User: The target is a universal stress protein from Methanomicrobiales, possibly a single domain of it, and the binder is a nanobody.

Target sequence: MKPFEKVLFATDFSAVSARAQAQVLALREAGCEEVVLVHVIDVREIATVLAEPAGVGEVEGRFETMILERMRNHAEQQLKEATVVLEEQGLRVRPHLIEGIPAQEIVRLADAHEVSLIVVGSHGRSNLSQILLGSVSENVLRHARQPVLVVRRVEESPSAG

Starting nanobody: QVQLVESGGGLVQAGGSLRLSCAASGSIFGNSVSGWYRQAPGKQRDFLAVITPREYTYYADSVKGRFTISRDNAKNTAYLQMNSLKVEDTAVYYCAAIVFGAKGQAYWGQGTQVTVSS

A model of the two together, with the target as the first chain:
Amino acid sequence: MKPFEKVLFATDFSAVSARAQAQVLALREAGCEEVVLVHVIDVREIATVLAEPAGVGEVEGRFETMILERMRNHAEQQLKEATVVLEEQGLRVRPHLIEGIPAQEIVRLADAHEVSLIVVGSHGRSNLSQILLGSVSENVLRHARQPVLVVRRVEESPSAG
Amino acid sequence: QVQLVESGGGLVQAGGSLRLSCAASGSIFGNSVSGWYRQAPGKQRDFLAVITPREYTYYADSVKGRFTISRDNAKNTAYLQMNSLKVEDTAVYYCAAIVFGAKGQAYWGQGTQVTVSS
């Protein structure tokens, strides 16, 4: 079995994840043939949406439902687009859209699919740019049994004095 | 079309414990993110805890260590065990279930009153 023949790629559709996707495509030259493509809808974000006031009147339940539907539909569309891009480049793609805690689901699926490598971005879409690693990538590094490729954010050069 | 009904609320002294139950009219908790919320009079609804279909849990900081969420899929029931209750825990407690699918749905119970006396 070739090294890195099957990889897990976890994406949150951010710019850093787009860079990570480019690295997954480059792994074709190292023998990558199959990608377990994962997006996790973070239940902690869902919990926050349900706690917040929905607006005025008796339509509050409909507002919550609309937000949840938009979150899911957006994620589905983004995952489909990423799947198409990867498949057009010759990779077999197994997409997964999961509700859960991102690092836990990533590690679980990596074990369940017996991948040889996990690919993540260093930061998610909600992480502050000042930290080195977001909480998802840090927790994947701490708990994964497989090698982890962390694709770093490109830093903007500060102005020279 | 799922109905959720909370039970187990009541009056309890500070330091005491209560266990809330949320009974579902159908088999929902194995396929849903389910959780507990509370609302005191005149305040916004507060998040307390959620549990995923794979039983991962997440708690608000205000209740972490004191409250435990769980469920029993065979009984179609979710639970909130509340220990070390404080007067500030007085509220109406709601359970919710969120089903992700072609039609994303949030289901809410009617609420059960918990009153913590000093």

What is the site like?

Advisor: It is mostly helical, with the target's hydrophobic V43, I46, A47, L50 and L68 bordered by charged residues such as R44, E64, R72 and E105. All three CDRs and part of the nanobody framework meet it. Numbering is sequential along each chain, with no antibody scheme. Every structure and outcome here is predicted, and no binding has been measured.

User: Each step mutates the binder's current lead. What does T52I+F100L do?

Advisor: The modelled interaction gets weaker. T52 in CDR2 rests on target V43, and F100 in CDR3 on target I46, R72 and E99. The variant has no reliable pose, so either change of shape could be responsible.

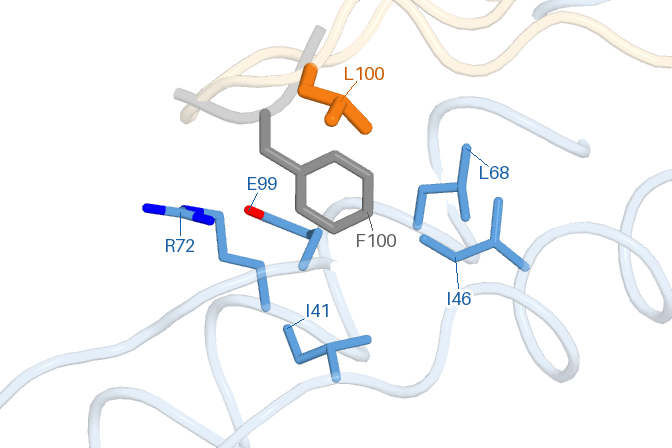
F100L near target I46, R72 and E99, with the old side chain gray, the new one orange and target residues blue. In every panel, a dashed line is a polar contact in that particular model; the text goes by what most predictions agree on, which may be fewer bonds.

User: What about Y56L+I98R?

Advisor: That is a large predicted loss, and the binder cannot be placed with confidence. Y56 in CDR2 lies against target Q104 and E105, while I98 in CDR3 meets target I46, L50 and L68. Burying arginine's charge among those hydrophobic residues is probably costly, though losing the tyrosine ring may contribute.

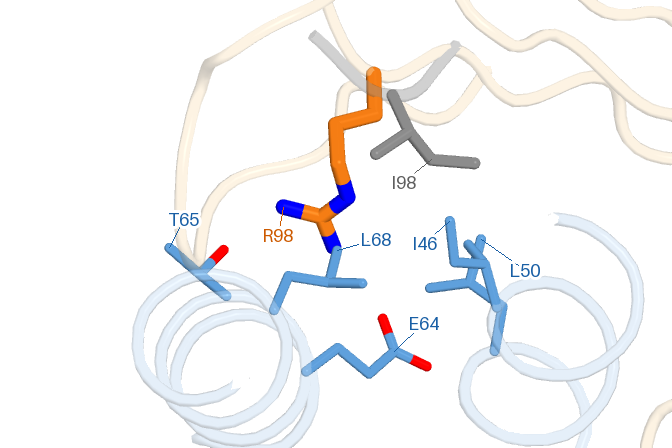
I98R overlaid on the earlier pose, near target I46, L50 and L68.

User: And G104L?

Advisor: This is expected to be a stronger binder. Glycine at this CDR3 position only grazes target T65 and E69, whereas leucine sits against target L68, E69 and R72. It probably fills empty space, meeting the leucine and the nonpolar stems of the charged residues. G104L becomes the current lead.

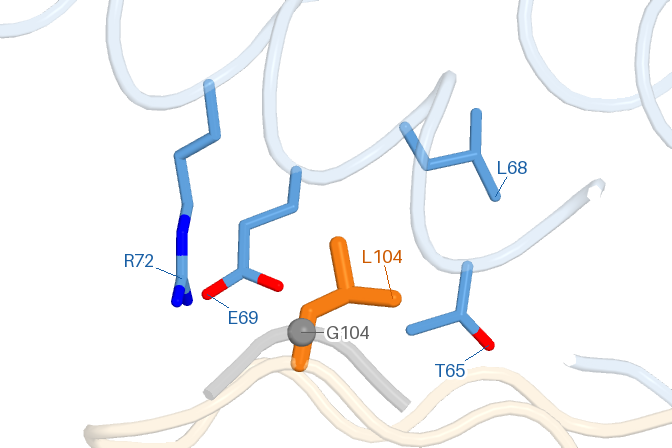
G104L beside target L68, E69 and R72.

User: How does Y58E+K103R fare?

Advisor: It gives a predicted loss, with no dependable pose. Y58 in CDR2 leans on target R44, and K103 in CDR3 only brushes target E69 and R72. Glutamate might seem a natural partner for R44, but it gives up the ring's broad surface, which may matter more.

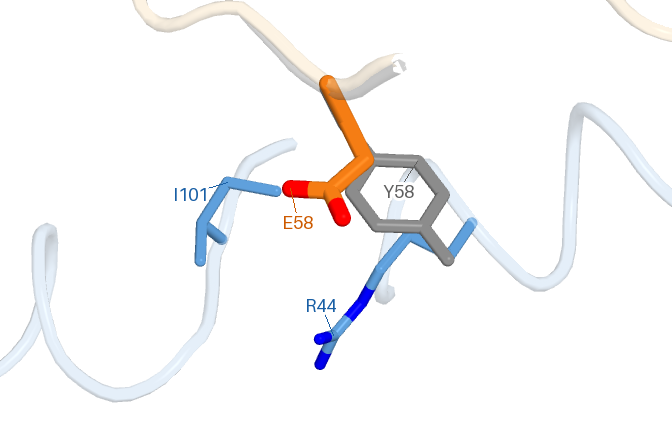
Y58E near target R44 and I101.

User: What happens with Y58Q+I98R+F100M?

Advisor: The modelled interaction gets much weaker, and placement is uncertain. The mutations disturb Y58 on target R44, I98 on target L50 and L68, and F100 on target I46 and E99. Both large losses so far include I98R, which makes it a suspect, although it is never tested alone.

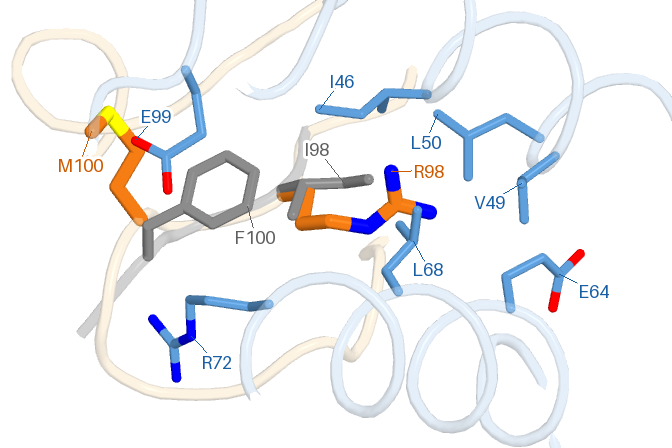
I98R and F100M overlaid on the earlier pose, near target I46, L50, L68 and E99.

User: And I98V+L104M+A106Y, all in CDR3?

Advisor: Expect a weaker binder. V98 still meets target L50 and L68, and M104 keeps target L68 and E69 but loses R72. A106 hardly reaches target T65, while Y106 spreads over target L50, G61 and E64. However, binder R45 loses its hydrogen bond to the target L50 backbone, and the binder G101 backbone loses its bond to target R72. The new packing may come at the price of shifting the interface.

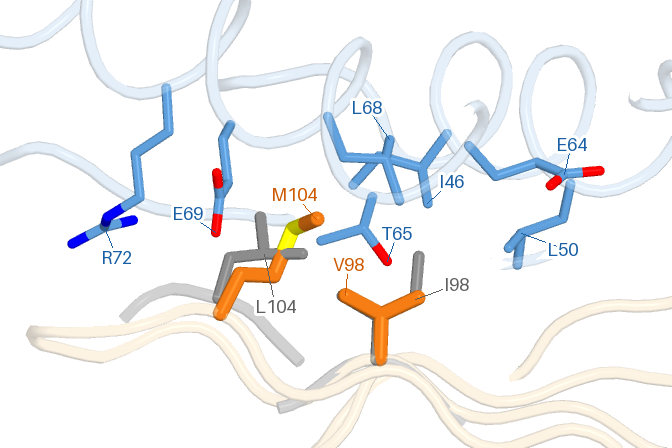
L104M and I98V near target L50, L68, E69 and R72.

User: What comes of Y56K+G101R?

Advisor: A large predicted loss, without a trustworthy pose. Y56 gives up its ring against target Q104 and E105. In CDR3, G101 hydrogen-bonds through its backbone to target R72, so arginine there may crowd the loop and bring like charges together.

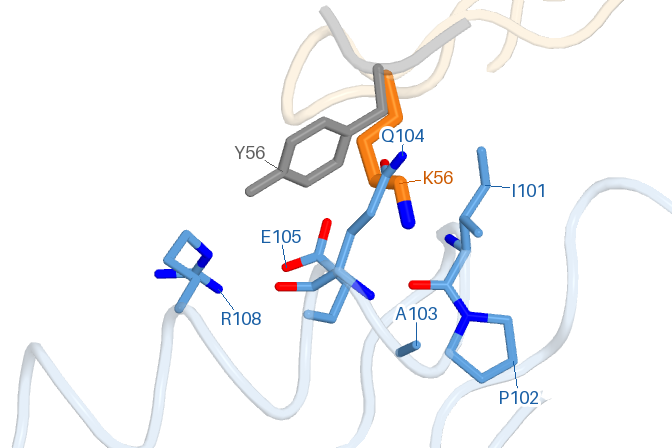
Y56K overlaid on the earlier pose, near target Q104, E105 and R108.

User: How about K103R+L104P?

Advisor: The modelled interaction is about the same. R103 stays peripheral, just brushing target E69. P104 retains leucine's contact with target L68 and E69, though not R72, suggesting that a compact nonpolar ring can serve here. The current lead stays.

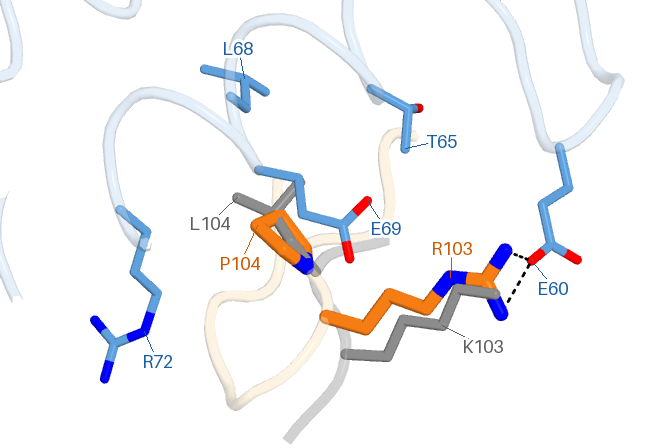
L104P and K103R near target L68, E69 and R72.

User: And R54L+T57D+A102H?

Advisor: The modelled interaction weakens. R54 in CDR2 lies against target R108, but leucine scarcely reaches it or E105. Binder position 57 has no lasting contact either way. In CDR3, H102 lacks the A102 backbone hydrogen bond to target R72. Binder A106 picks up target L50, but I98 loses target L68 and L104 loses target E69. The blame cannot be assigned to one mutation.

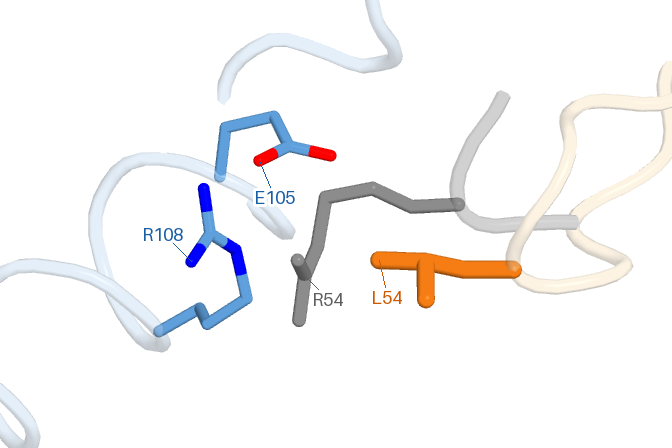
R54L beside target E105 and R108.

User: What does T52A+Y58V+L104K do?

Advisor: This is expected to be a much weaker binder, and its pose is unresolved. It shrinks the side chains facing target V43 and R44 and puts a charge beside target L68 and R72. Each could plausibly erode the packing.

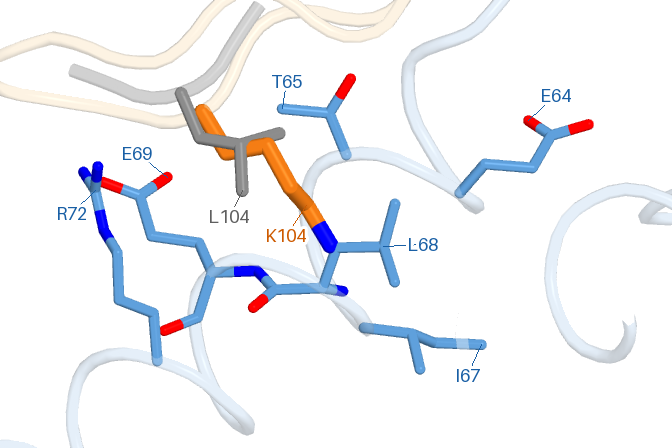
L104K overlaid on the earlier pose, near target L68, E69 and R72.

User: And V33I+F100M+L104P?

Advisor: That brings a predicted gain. In CDR1, I33 keeps valine's contact with target V43 and extends to E99. Flexible M100 holds target I46 and E99 and adds L68, while P104 meets target L68 and E69 but not R72. L104P made little difference alongside K103R, so the extra reach at 33 or 100 is the likelier cause. All three mutations enter the current lead.

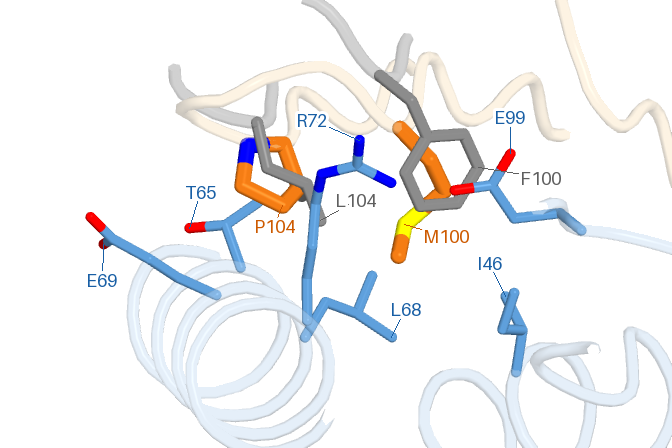
L104P and F100M near target I46, L68, E69 and E99.

User: What follows from I33R+P104A?

Advisor: The modelled interaction becomes far weaker, with no convincing pose. Arginine could in principle pair with target E99, but it replaces a hydrophobic contact with target V43. Alanine also offers less surface than proline to target L68 and E69. Either may be the cause.

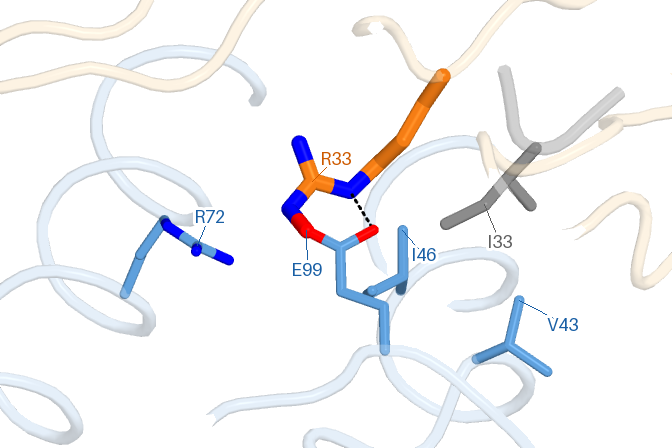
I33R near target V43, I46 and E99.

User: What about R54Q alone?

Advisor: It is a predicted loss. In the current lead, R54 forms a salt bridge with target E105 while lying against target R108. Glutamine keeps the R108 contact but loses the bridge, which suggests that the bridge outweighs any repulsion between the arginines.

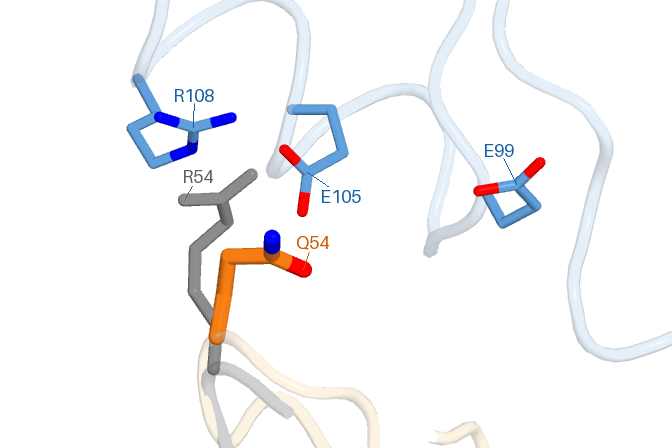
R54Q beside target E105 and R108.

User: And R54Y+Y56N+Y58F?

Advisor: The variant is expected to be a weaker binder. Y54 touches target R108 without bridging to E105. N56 trades tyrosine's packing across target I101, Q104 and E105 for hydrogen bonds to the latter two, still resting on Q104. F58 stays on target R44. The new hydrogen bonds apparently fail to repay what is lost.

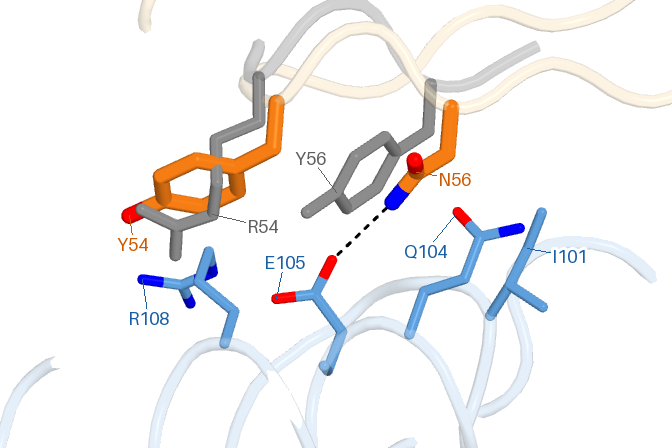
Y56N and R54Y near target I101, Q104, E105 and R108.

User: How does T57P+Q105R turn out?

Advisor: The modelled interaction gets stronger. Local contacts hardly explain it: P57 in CDR2 stays off the target, and R105 in CDR3 only skims target T65, as glutamine does, plus L68. Elsewhere, binder V50 now meets target A47, and M100 reaches target I41 and forms a backbone hydrogen bond to target R72. The pair may help the loops settle, and both join the current lead.

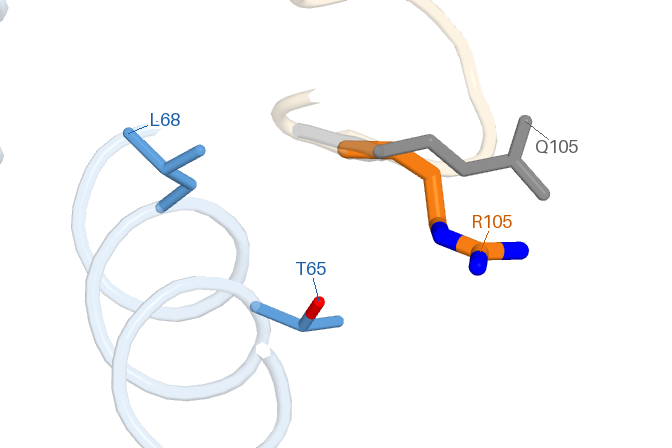
Q105R near target T65 and L68.

User: What about R54N+Y56D?

Advisor: The predicted loss is large, and no clear pose emerges. The mutations remove the arginine that bridges to target E105 and the ring that covers target Q104. Aspartate near E105 may add repulsion.

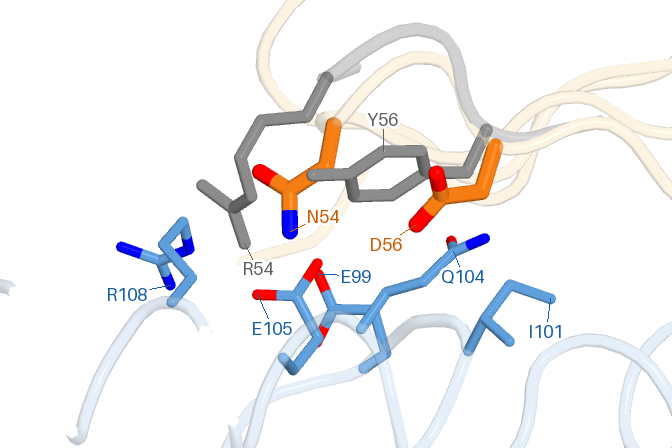
R54N and Y56D overlaid on the earlier pose, near target Q104, E105 and R108.

User: And V99D+A102R?

Advisor: The predicted binding is essentially unchanged. Neither CDR3 position holds a steady contact in the current lead. D99 stays clear and R102 only grazes target R72, which may be why the charges are tolerated. Neither is carried forward.

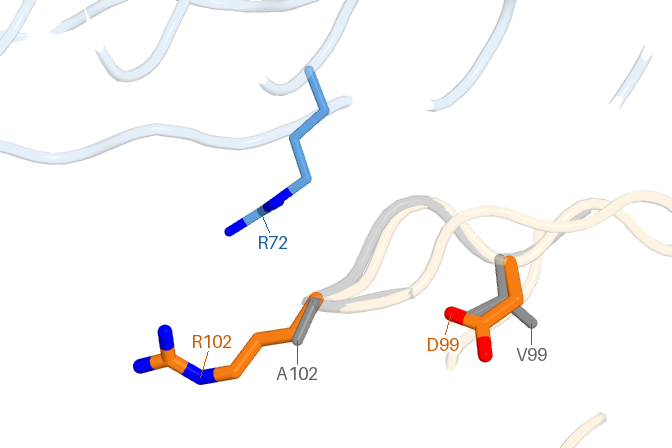
A102R and V99D with target R72.

User: What does K103P do?

Advisor: It is expected to be a far weaker binder. K103 has no persistent contact and proline merely brushes target E69, yet binder M100 loses target I41, P104 loses target R72 and A106 loses target L50. Proline restricts the backbone, so placing it directly before P104 probably distorts CDR3.

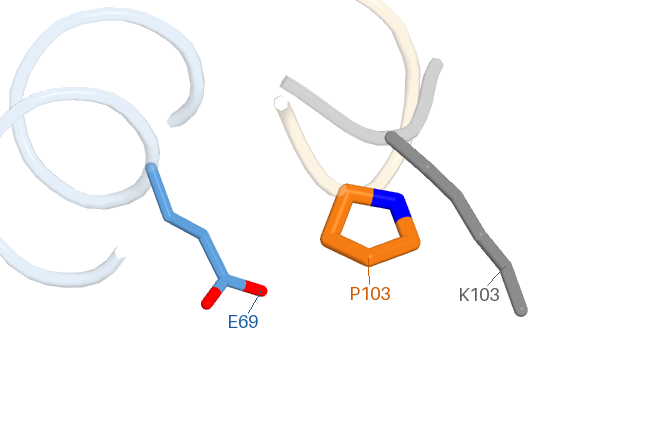
K103P near target E69.

User: Which design is best overall?

Advisor: The lead carrying V33I+T57P+F100M+G104P+Q105R. It has a confidently modelled interface and is expected to be a much stronger binder than the start.

Final nanobody: QVQLVESGGGLVQAGGSLRLSCAASGSIFGNSISGWYRQAPGKQRDFLAVITPREYPYYADSVKGRFTISRDNAKNTAYLQMNSLKVEDTAVYYCAAIVMGAKPRAYWGQGTQVTVSS

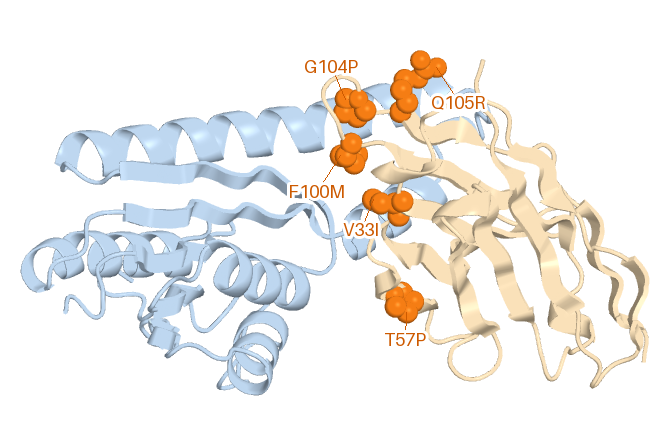
The final complex, with the target pale blue, the binder pale orange and side chains that differ from the start as orange spheres.

User: So what does this target want from a binder?

Advisor: The predictions favor nonpolar coverage of its hydrophobic patch: binder I33 and T52 on target V43, I98 on target L50, M100 on target I41, I46 and L68, and leucine or proline at 104 against target L68 and E69.

At the rim, they favor binder R54 for its salt bridge to target E105. They also lean toward keeping Y56 on target Q104 and Y58 on target R44, although those tyrosines change only in combinations. The untested framework adds binder Y37 and F47 around target A47, with R45 and W108 engaging target L50 and E64.

The predictions argue against losing R54 or putting proline at 103 beside P104. Less directly, they discourage charges at binder positions 33, 98, 101 and 104, and favor keeping the CDR3 backbone within hydrogen-bonding reach of target R72.